Mutating a nanobody against human PTPN20

The target is human tyrosine-protein phosphatase non-receptor type 20 (PTPN20): IMQEFMALELKNLPGEFNSGNQPSNREKNRYRDILPYDSTRVPLGKSKDYINASYIRIVNCGEEYFYIATQGPLLSTIDDFWQMVLENNSNVIAMITREIEGGIIKCYHYWPISLKKPLELKHFRVFLENYQILQYFIIRMFQVVEKSTGTSHSVKQLQFTKWPDHGTPASADSFIKYIRYARKSHLTGPMVVHCSAGIGRTGVFLCVDVVFCAIVKNCSFNIMDIVAQMREQRSGMVQTKEQYHFCYDIVLEV

The starting binder is a 128-residue nanobody: QVQLQESGGGLVQPGGSLRLSCAASGFTFSDYAMSWVRQAPGEGREWVSSISSSGGSTYYADSVKGRFTIARDNVKNTLYLLMDSLKSDDTAVYYCAKEGLHLEYSDYSPLEGYFDYWGQGTQVTVSS

In silico complex, binder last:
Amino acid sequence: IMQEFMALELKNLPGEFNSGNQPSNREKNRYRDILPYDSTRVPLGKSKDYINASYIRIVNCGEEYFYIATQGPLLSTIDDFWQMVLENNSNVIAMITREIEGGIIKCYHYWPISLKKPLELKHFRVFLENYQILQYFIIRMFQVVEKSTGTSHSVKQLQFTKWPDHGTPASADSFIKYIRYARKSHLTGPMVVHCSAGIGRTGVFLCVDVVFCAIVKNCSFNIMDIVAQMREQRSGMVQTKEQYHFCYDIVLEV
Amino acid sequence: QVQLQESGGGLVQPGGSLRLSCAASGFTFSDYAMSWVRQAPGEGREWVSSISSSGGSTYYADSVKGRFTIARDNVKNTLYLLMDSLKSDDTAVYYCAKEGLHLEYSDYSPLEGYFDYWGQGTQVTVSS
Repeated sequence: IMQEFMALELKNLPGEFNSGNQPSNREKNRYRDILPYDSTRVPLGKSKDYINASYIRIVNCGEEYFYIATQGPLLSTIDDFWQMVLENNSNVIAMITREIEGGIIKCYHYWPISLKKPLELKHFRVFLENYQILQYFIIRMFQVVEKSTGTSHSVKQLQFTKWPDHGTPASADSFIKYIRYARKSHLTGPMVVHCSAGIGRTGVFLCVDVVFCAIVKNCSFNIMDIVAQMREQRSGMVQTKEQYHFCYDIVLEV
Repeated sequence: QVQLQESGGGLVQPGGSLRLSCAASGFTFSDYAMSWVRQAPGEGREWVSSISSSGGSTYYADSVKGRFTIARDNVKNTLYLLMDSLKSDDTAVYYCAKEGLHLEYSDYSPLEGYFDYWGQGTQVTVSS
């Protein structure tokens, strides 16, 4: 396992970060050193505006699994985030972080606070229709309305609330249930998955989701190959050796 | 030039209350999340409380939850910390801190790397 992770770390991947490094886009990045590749970044609208987000396509046993890996939204990028979700027809957002952890803000509160008042954005209105608080994650149902057309789109957000400040969850069971619920909830578009930077916990989610799908289909899988595919499309996916080991730990649990 | 000036510290008996203020200038205060961080003598810095840029979301360390209240006035560019039911363990220098722009992911794990500007601090002493 450790030799696999070190081999992934030593791999020299070609790719450019020109869009994320433009002066006008620097304020749109939560971390200046975590950027999407130009070739796989998610464009916004006809002008292909910038958001810190990457398309991820993972192939295993002839099946393709499609995701958007992205950073936790900033105050300045909330409009862009919802535009991305709507333009890609995504119905599931997996949020693998609390808003603040250990005194560090990991993600801005990008959804409406209460059932009574919608979130008013430049081009959209986002309504919280209902929510359910479970032991390990929170389910929120949103209706997103485009102001110019009146067109509406349903989005389910699943916030995992029990990832520890350091390391990985002690119990894989809660995270397994979370991932399975997210897959069951998927109907349209790529799953939008984020943590704070959109590479660590996000990478673990994608890897384990693909492995679970392979197990259900009685197909082979290779965790190193899955992580390698992700890293070609967003730099640094599955950030730490502990996270990489956790992917194996989850598989052994199932 | 960013400046943060804390005030309102002092000596208080256990069970007492204090209100800290932080006057901000040199940046658009309403654009940034703000925090209180404290440091007891000979110890590392400990995060106390944070408030979102709009004031809509507040966060507290477990050690102060239910006793401290963070607030902000975006018209006066002032951050507040209302401290009730003070204990001897609350004795520290209290710093006002501004969320950094253009953070590096590898560098932000320490609180110092996450915040780009700090005030000079105000002393709070809880002593019988």

The site lies in the target's loops. One stretch, R30 to I34, mixes charged and hydrophobic side chains. Another, E99 to I113, is rich in isoleucine, glycine and aromatic residues. Target L75, H166, A197, I199 and Q239 complete the surface. Both chains are numbered sequentially, without an antibody numbering scheme.

All structures and binding effects here are computed, and none is measured. Each trial mutates the best design so far, called the template. The first template is the starting nanobody, which has no reliable placement on the target.

In trial 1, when L103I+S106G is introduced into the template, predicted binding stays equally poor. Both mutations lie in CDR3, the third binding loop, and without a credible pose there are no contacts to interpret.

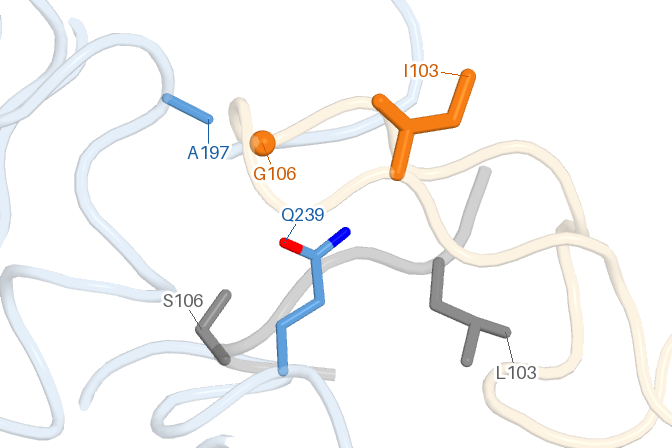
L103I+S106G near target A197 and Q239, with the old binder overlaid on the new pose, old side chains gray, new ones orange and target residues blue. Dashes in these pictures mark polar contacts in a single prediction; only those that persist from model to model count as bonds in the text.

Trial 2 assesses H102Y+S106G, whose predicted binding is on par with the template's. A larger aromatic ring and a flexible glycine in CDR3 still leave the placement uncertain.

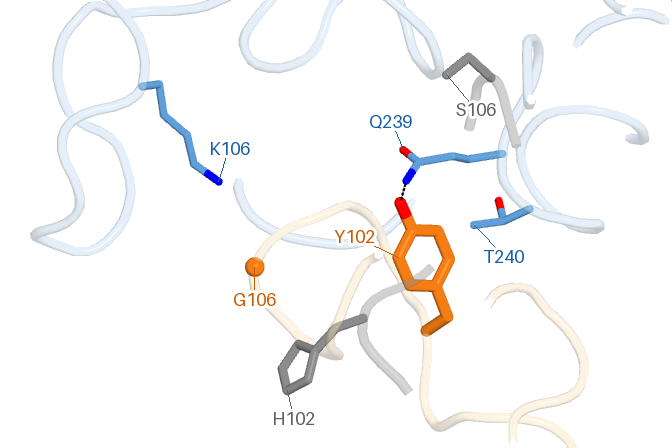
H102Y+S106G near target K106, Q239 and T240, with the old binder overlaid.

In trial 3, E99V+L111S seems to do nothing for predicted binding. CDR3 loses a charge at one position and hydrophobic bulk at another, but no dependable pose emerges.

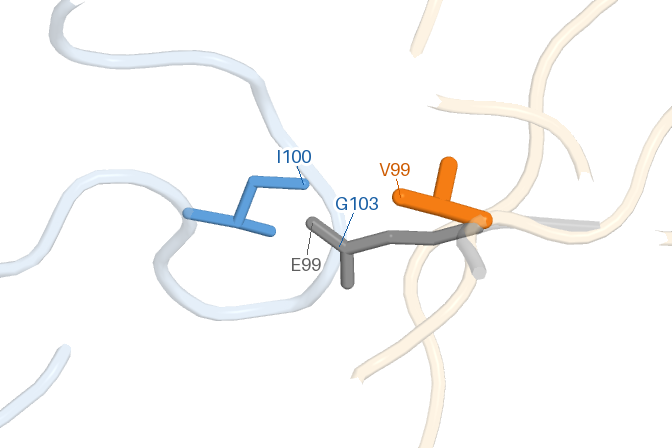
E99V near target I100 and G103, with the old binder overlaid.

Under L103Q+Y114V, in trial 4, computed affinity does not move. These CDR3 mutations also fail to settle the binder, so the starting sequence remains the template.

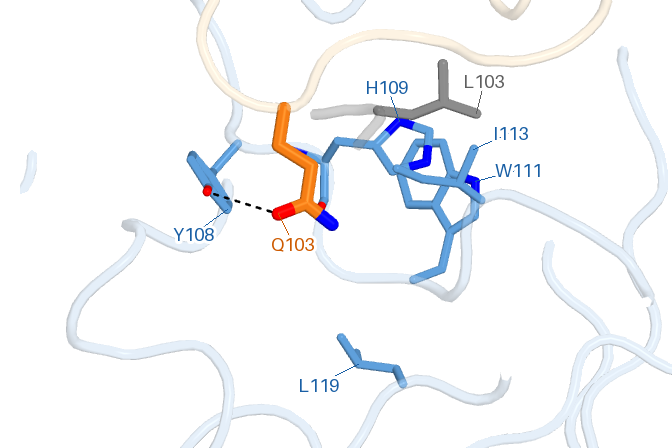
L103Q near target Y108, H109, W111 and I113, with the old binder overlaid.

In trial 5, E99Y+S106G improves predicted binding and becomes the template. A defined pose appears, in which binder Y99 hydrogen-bonds to the backbone of target G103 and rests against target G103 and I105. A ring plausibly suits this nonpolar patch. Binder G106 makes no lasting contact but may let CDR3 bend differently, so neither mutation can take sole credit.

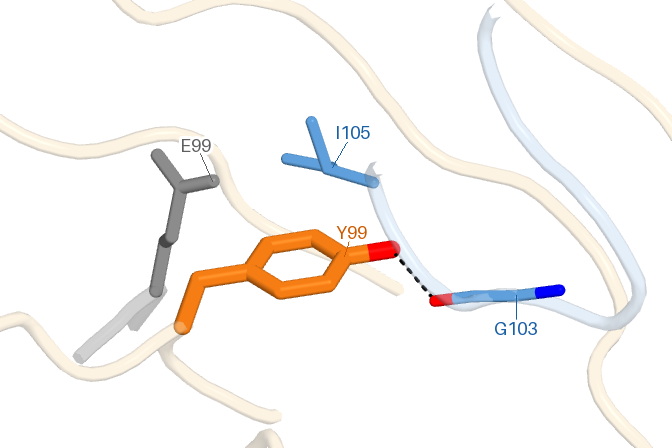
E99Y beside target G103 and I105.

In trial 6, L101S+L103I+E112K greatly weakens the modelled association relative to the template, and the pose becomes unreliable. Of these CDR3 residues, only L103 has steady contacts in the template, lying against target Y31 and sharing a backbone hydrogen bond with target R32. Isoleucine branches nearer the backbone and might disturb that pairing, though the other mutations could also reshape the loop.

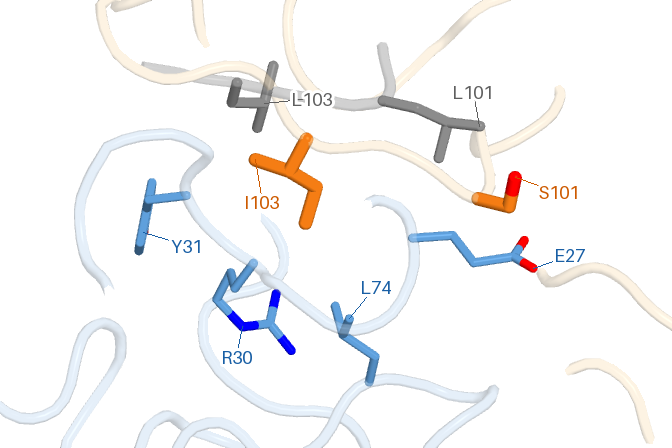
L103I and L101S with target E27, R30, Y31 and L74.

In trial 7, when D31R+Y99E enters the template, predicted binding improves, and both mutations are kept. Binder position 31, in CDR1, has no steady contact before or after. The restored E99 gives up tyrosine's hydrogen bond and only grazes target I105 and Y108. Elsewhere, binder E104 now meets target D33, binder Y108 meets target I104, and binder Y114 hydrogen-bonds to the backbone of target I105. The gain may therefore come from CDR3 settling differently.

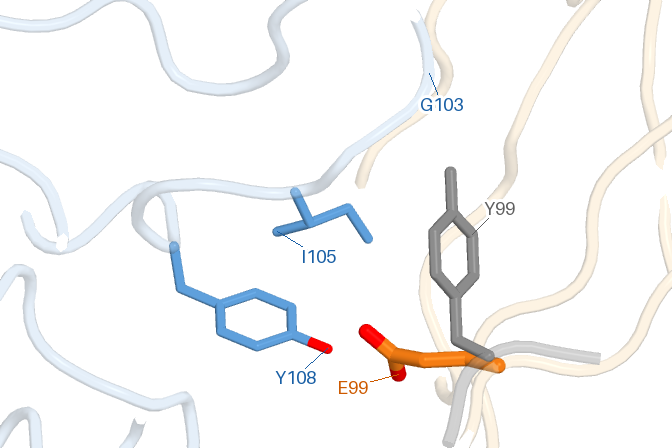
Y99E with target G103, I105 and Y108.

Trial 8 assesses R31D+H102T, whose predicted binding is far weaker than the template's. The binder loses its defined placement. In the template, R31 has no stable partner and CDR3's H102 only brushes target R32, so the contacts do not explain so large a loss.

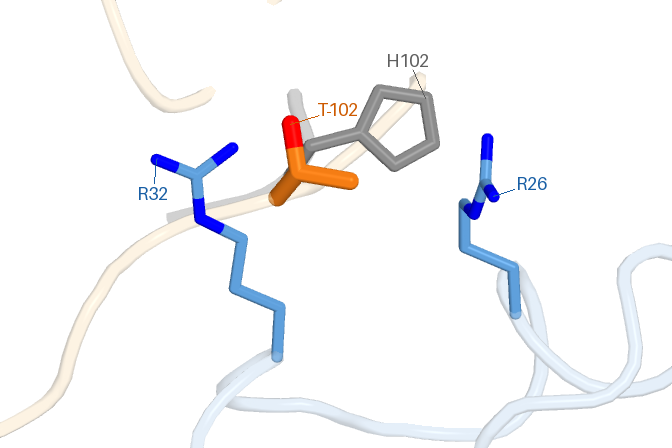
H102T with target R26 and R32.

In trial 9, R31D+S57R seems to hurt predicted binding badly, again leaving no trustworthy pose. The template's S57, in CDR2, lightly touches target H109. A long, positive arginine may fit poorly there, although its effect cannot be separated from that of R31D.

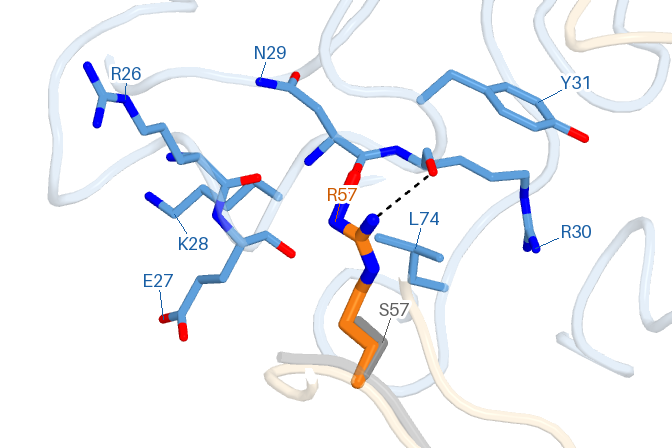
S57R with target R26 through Y31 and L74, with the old binder overlaid.

Under R31D+S52T, in trial 10, computed affinity rises, and this variant becomes the template. Binder position 31 still lacks a steady contact. In CDR2, T52 lies against target Y108 just as serine does, and its extra methyl group may fit the ring more snugly. R31D is tolerated here, which casts suspicion on its partners in the previous two trials.

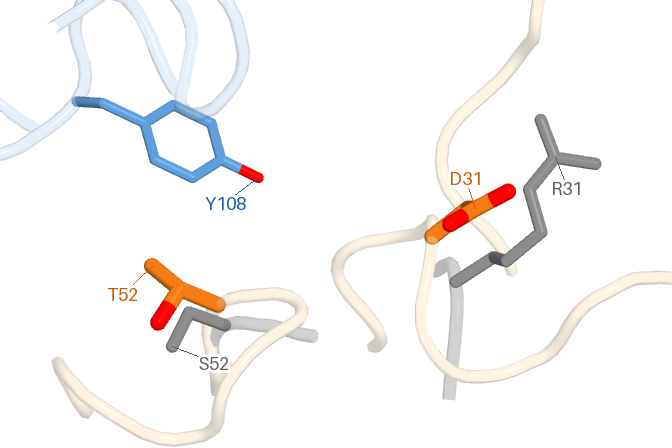
S52T+R31D with target Y108.

In trial 11, T52S+L103F severely impairs predicted binding, and no reliable pose remains. The binder loses the methyl group beside target Y108, while a bulky ring replaces the leucine beside target Y31 and R32. Either looser packing or crowding could be responsible.

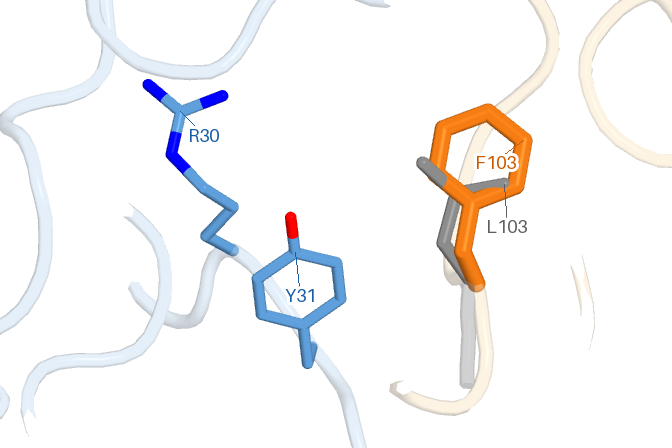
L103F with target R30 and Y31.

In trial 12, G106A+D107E leaves the modelled association about level with the template's and is not kept. In CDR3, A106 just reaches target K106, and the longer E107 trades a glancing contact with target H166 for a salt bridge to target R201. Binder Y108 shifts from target I104 to H166, binder L111 loses target I104, and binder Y114 loses its bond to target I105. The gains and losses appear to cancel.

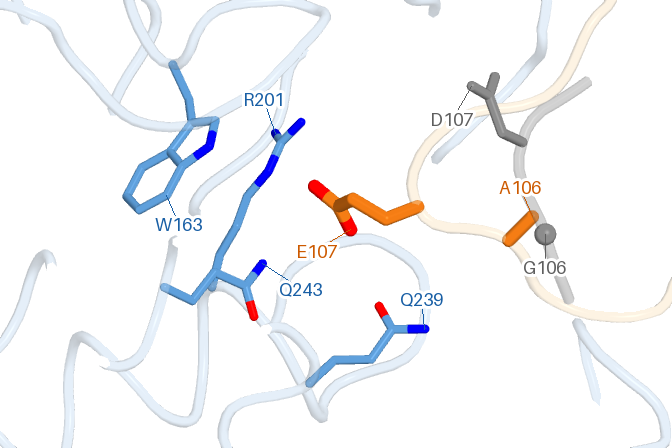
G106A+D107E with target W163, R201, Q239 and Q243, with the old binder overlaid.

In trial 13, when T52S+S53Y+S57Y is introduced into CDR2, predicted binding is greatly weakened. Both tyrosines turn faint contacts into packing, Y53 against target L75 and Y57 against target H109 and I113. However, binder position 52 loses its hold on target Y108. That loss, or the strain of fitting two new rings into one short loop, may outweigh the added contact.

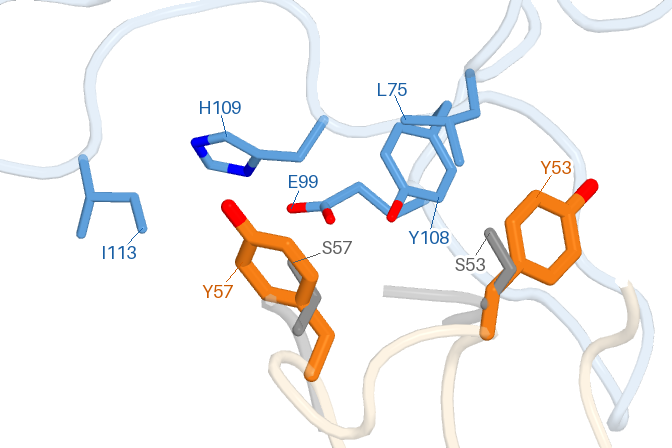
S57Y and S53Y with target L75, E99, Y108, H109 and I113.

Trial 14 assesses G56D+S57Y, whose predicted binding is stronger than the template's, so both CDR2 mutations are kept. Where binder S57 only skims target E99 and H109, Y57 lies against target Y108, H109 and I113, a surface suited to an aromatic ring. Binder position 56 swaps a marginal contact with target I113 for one with target Y108, and binder L103 stops packing against target Y31. Tyrosine is a plausible source of the gain, but trial 13 suggests it needs suitable neighbours, here T52, S53 and D56.

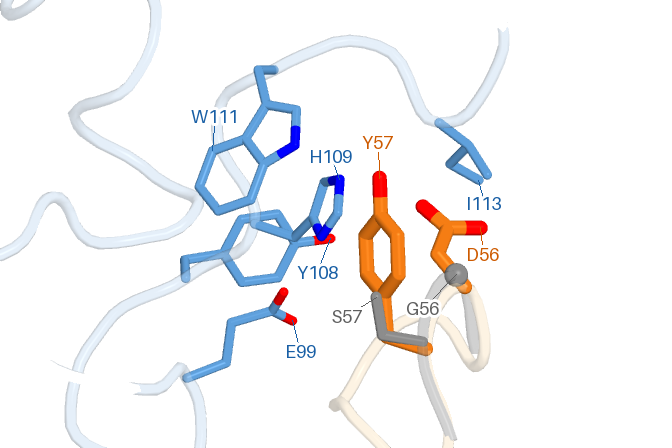
G56D+S57Y with target E99, Y108, H109, W111 and I113.

In trial 15, S50L+Y105V seems to hurt predicted binding and is dropped. In CDR2, L50 packs against target I100 and I105, where serine makes only faint contacts. In CDR3, V105 keeps target Y31 and I34 and its backbone hydrogen bond to target D33, but loses tyrosine's reach to target A197, I199 and Q239, including a hydrogen bond to Q239. Binder L103 regains target Y31, while binder Y108 loses target I104 and binder Y114 loses its bond to target I105. Shortening residue 105 is a likely cause, though it is not tested alone.

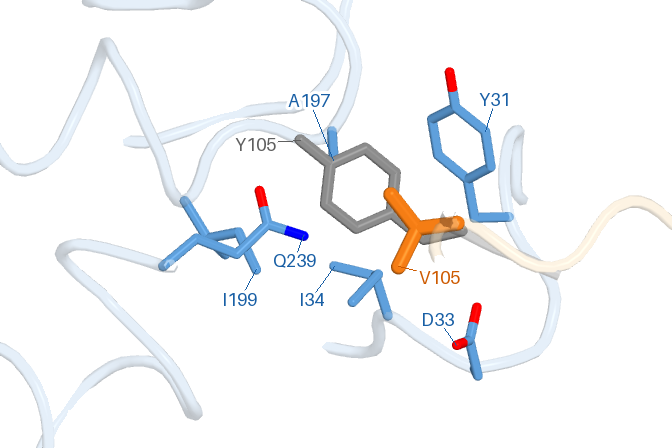
Y105V with target Y31, D33, I34, A197, I199 and Q239.

The best design comes from trial 14 and carries S52T+G56D+S57Y+S106G. It has a confidently modelled interface and is predicted to bind far better than the start.

Its sequence is: QVQLQESGGGLVQPGGSLRLSCAASGFTFSDYAMSWVRQAPGEGREWVSSITSSGDYTYYADSVKGRFTIARDNVKNTLYLLMDSLKSDDTAVYYCAKEGLHLEYGDYSPLEGYFDYWGQGTQVTVSS

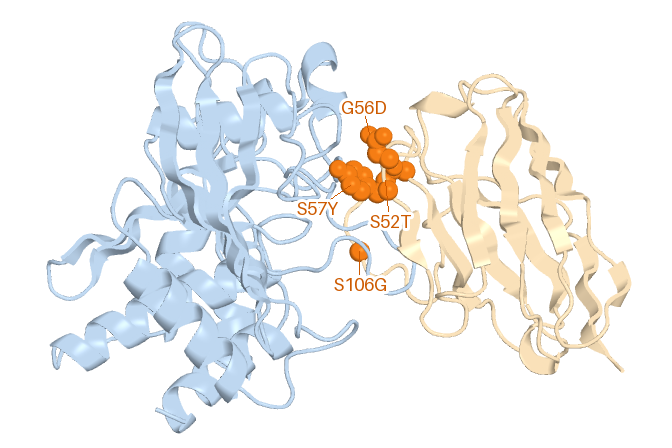
The final complex, with the target pale blue, the binder pale orange and side chains that differ from the start as orange spheres.

Against PTPN20, the predictions favor a binder that covers the target's E99 to I113 stretch with aromatic and hydrophobic side chains. Framework W47 covers target I100, G102 and G103, and binder Y59 hydrogen-bonds to target E99. A compact threonine at binder position 52 and a tyrosine at 57, accompanied by D56, share target Y108. Binder Y108, L111 and Y114 gather around target I104, with Y114 also bonding to the backbone of target I105.

On the rest of the site, they favor a long, hydrogen-bonding aromatic at binder position 105, reaching from target Y31 to Q239. Binder L103 pairs backbones with target R32, acidic E104 forms a salt bridge to that arginine despite the nearby target D33, and binder S109 hydrogen-bonds to target H166. Glycine at binder position 106 accompanies every improvement, though alanine is tolerated alongside D107E.

The mutations to avoid, each seen only in combination, are isoleucine or phenylalanine at binder position 103, threonine at 102, valine at 105, arginine at 57, a second ring at 53 and a return to serine at 52. In these predictions, a new contact is no guarantee of improvement when it comes at the expense of an established one.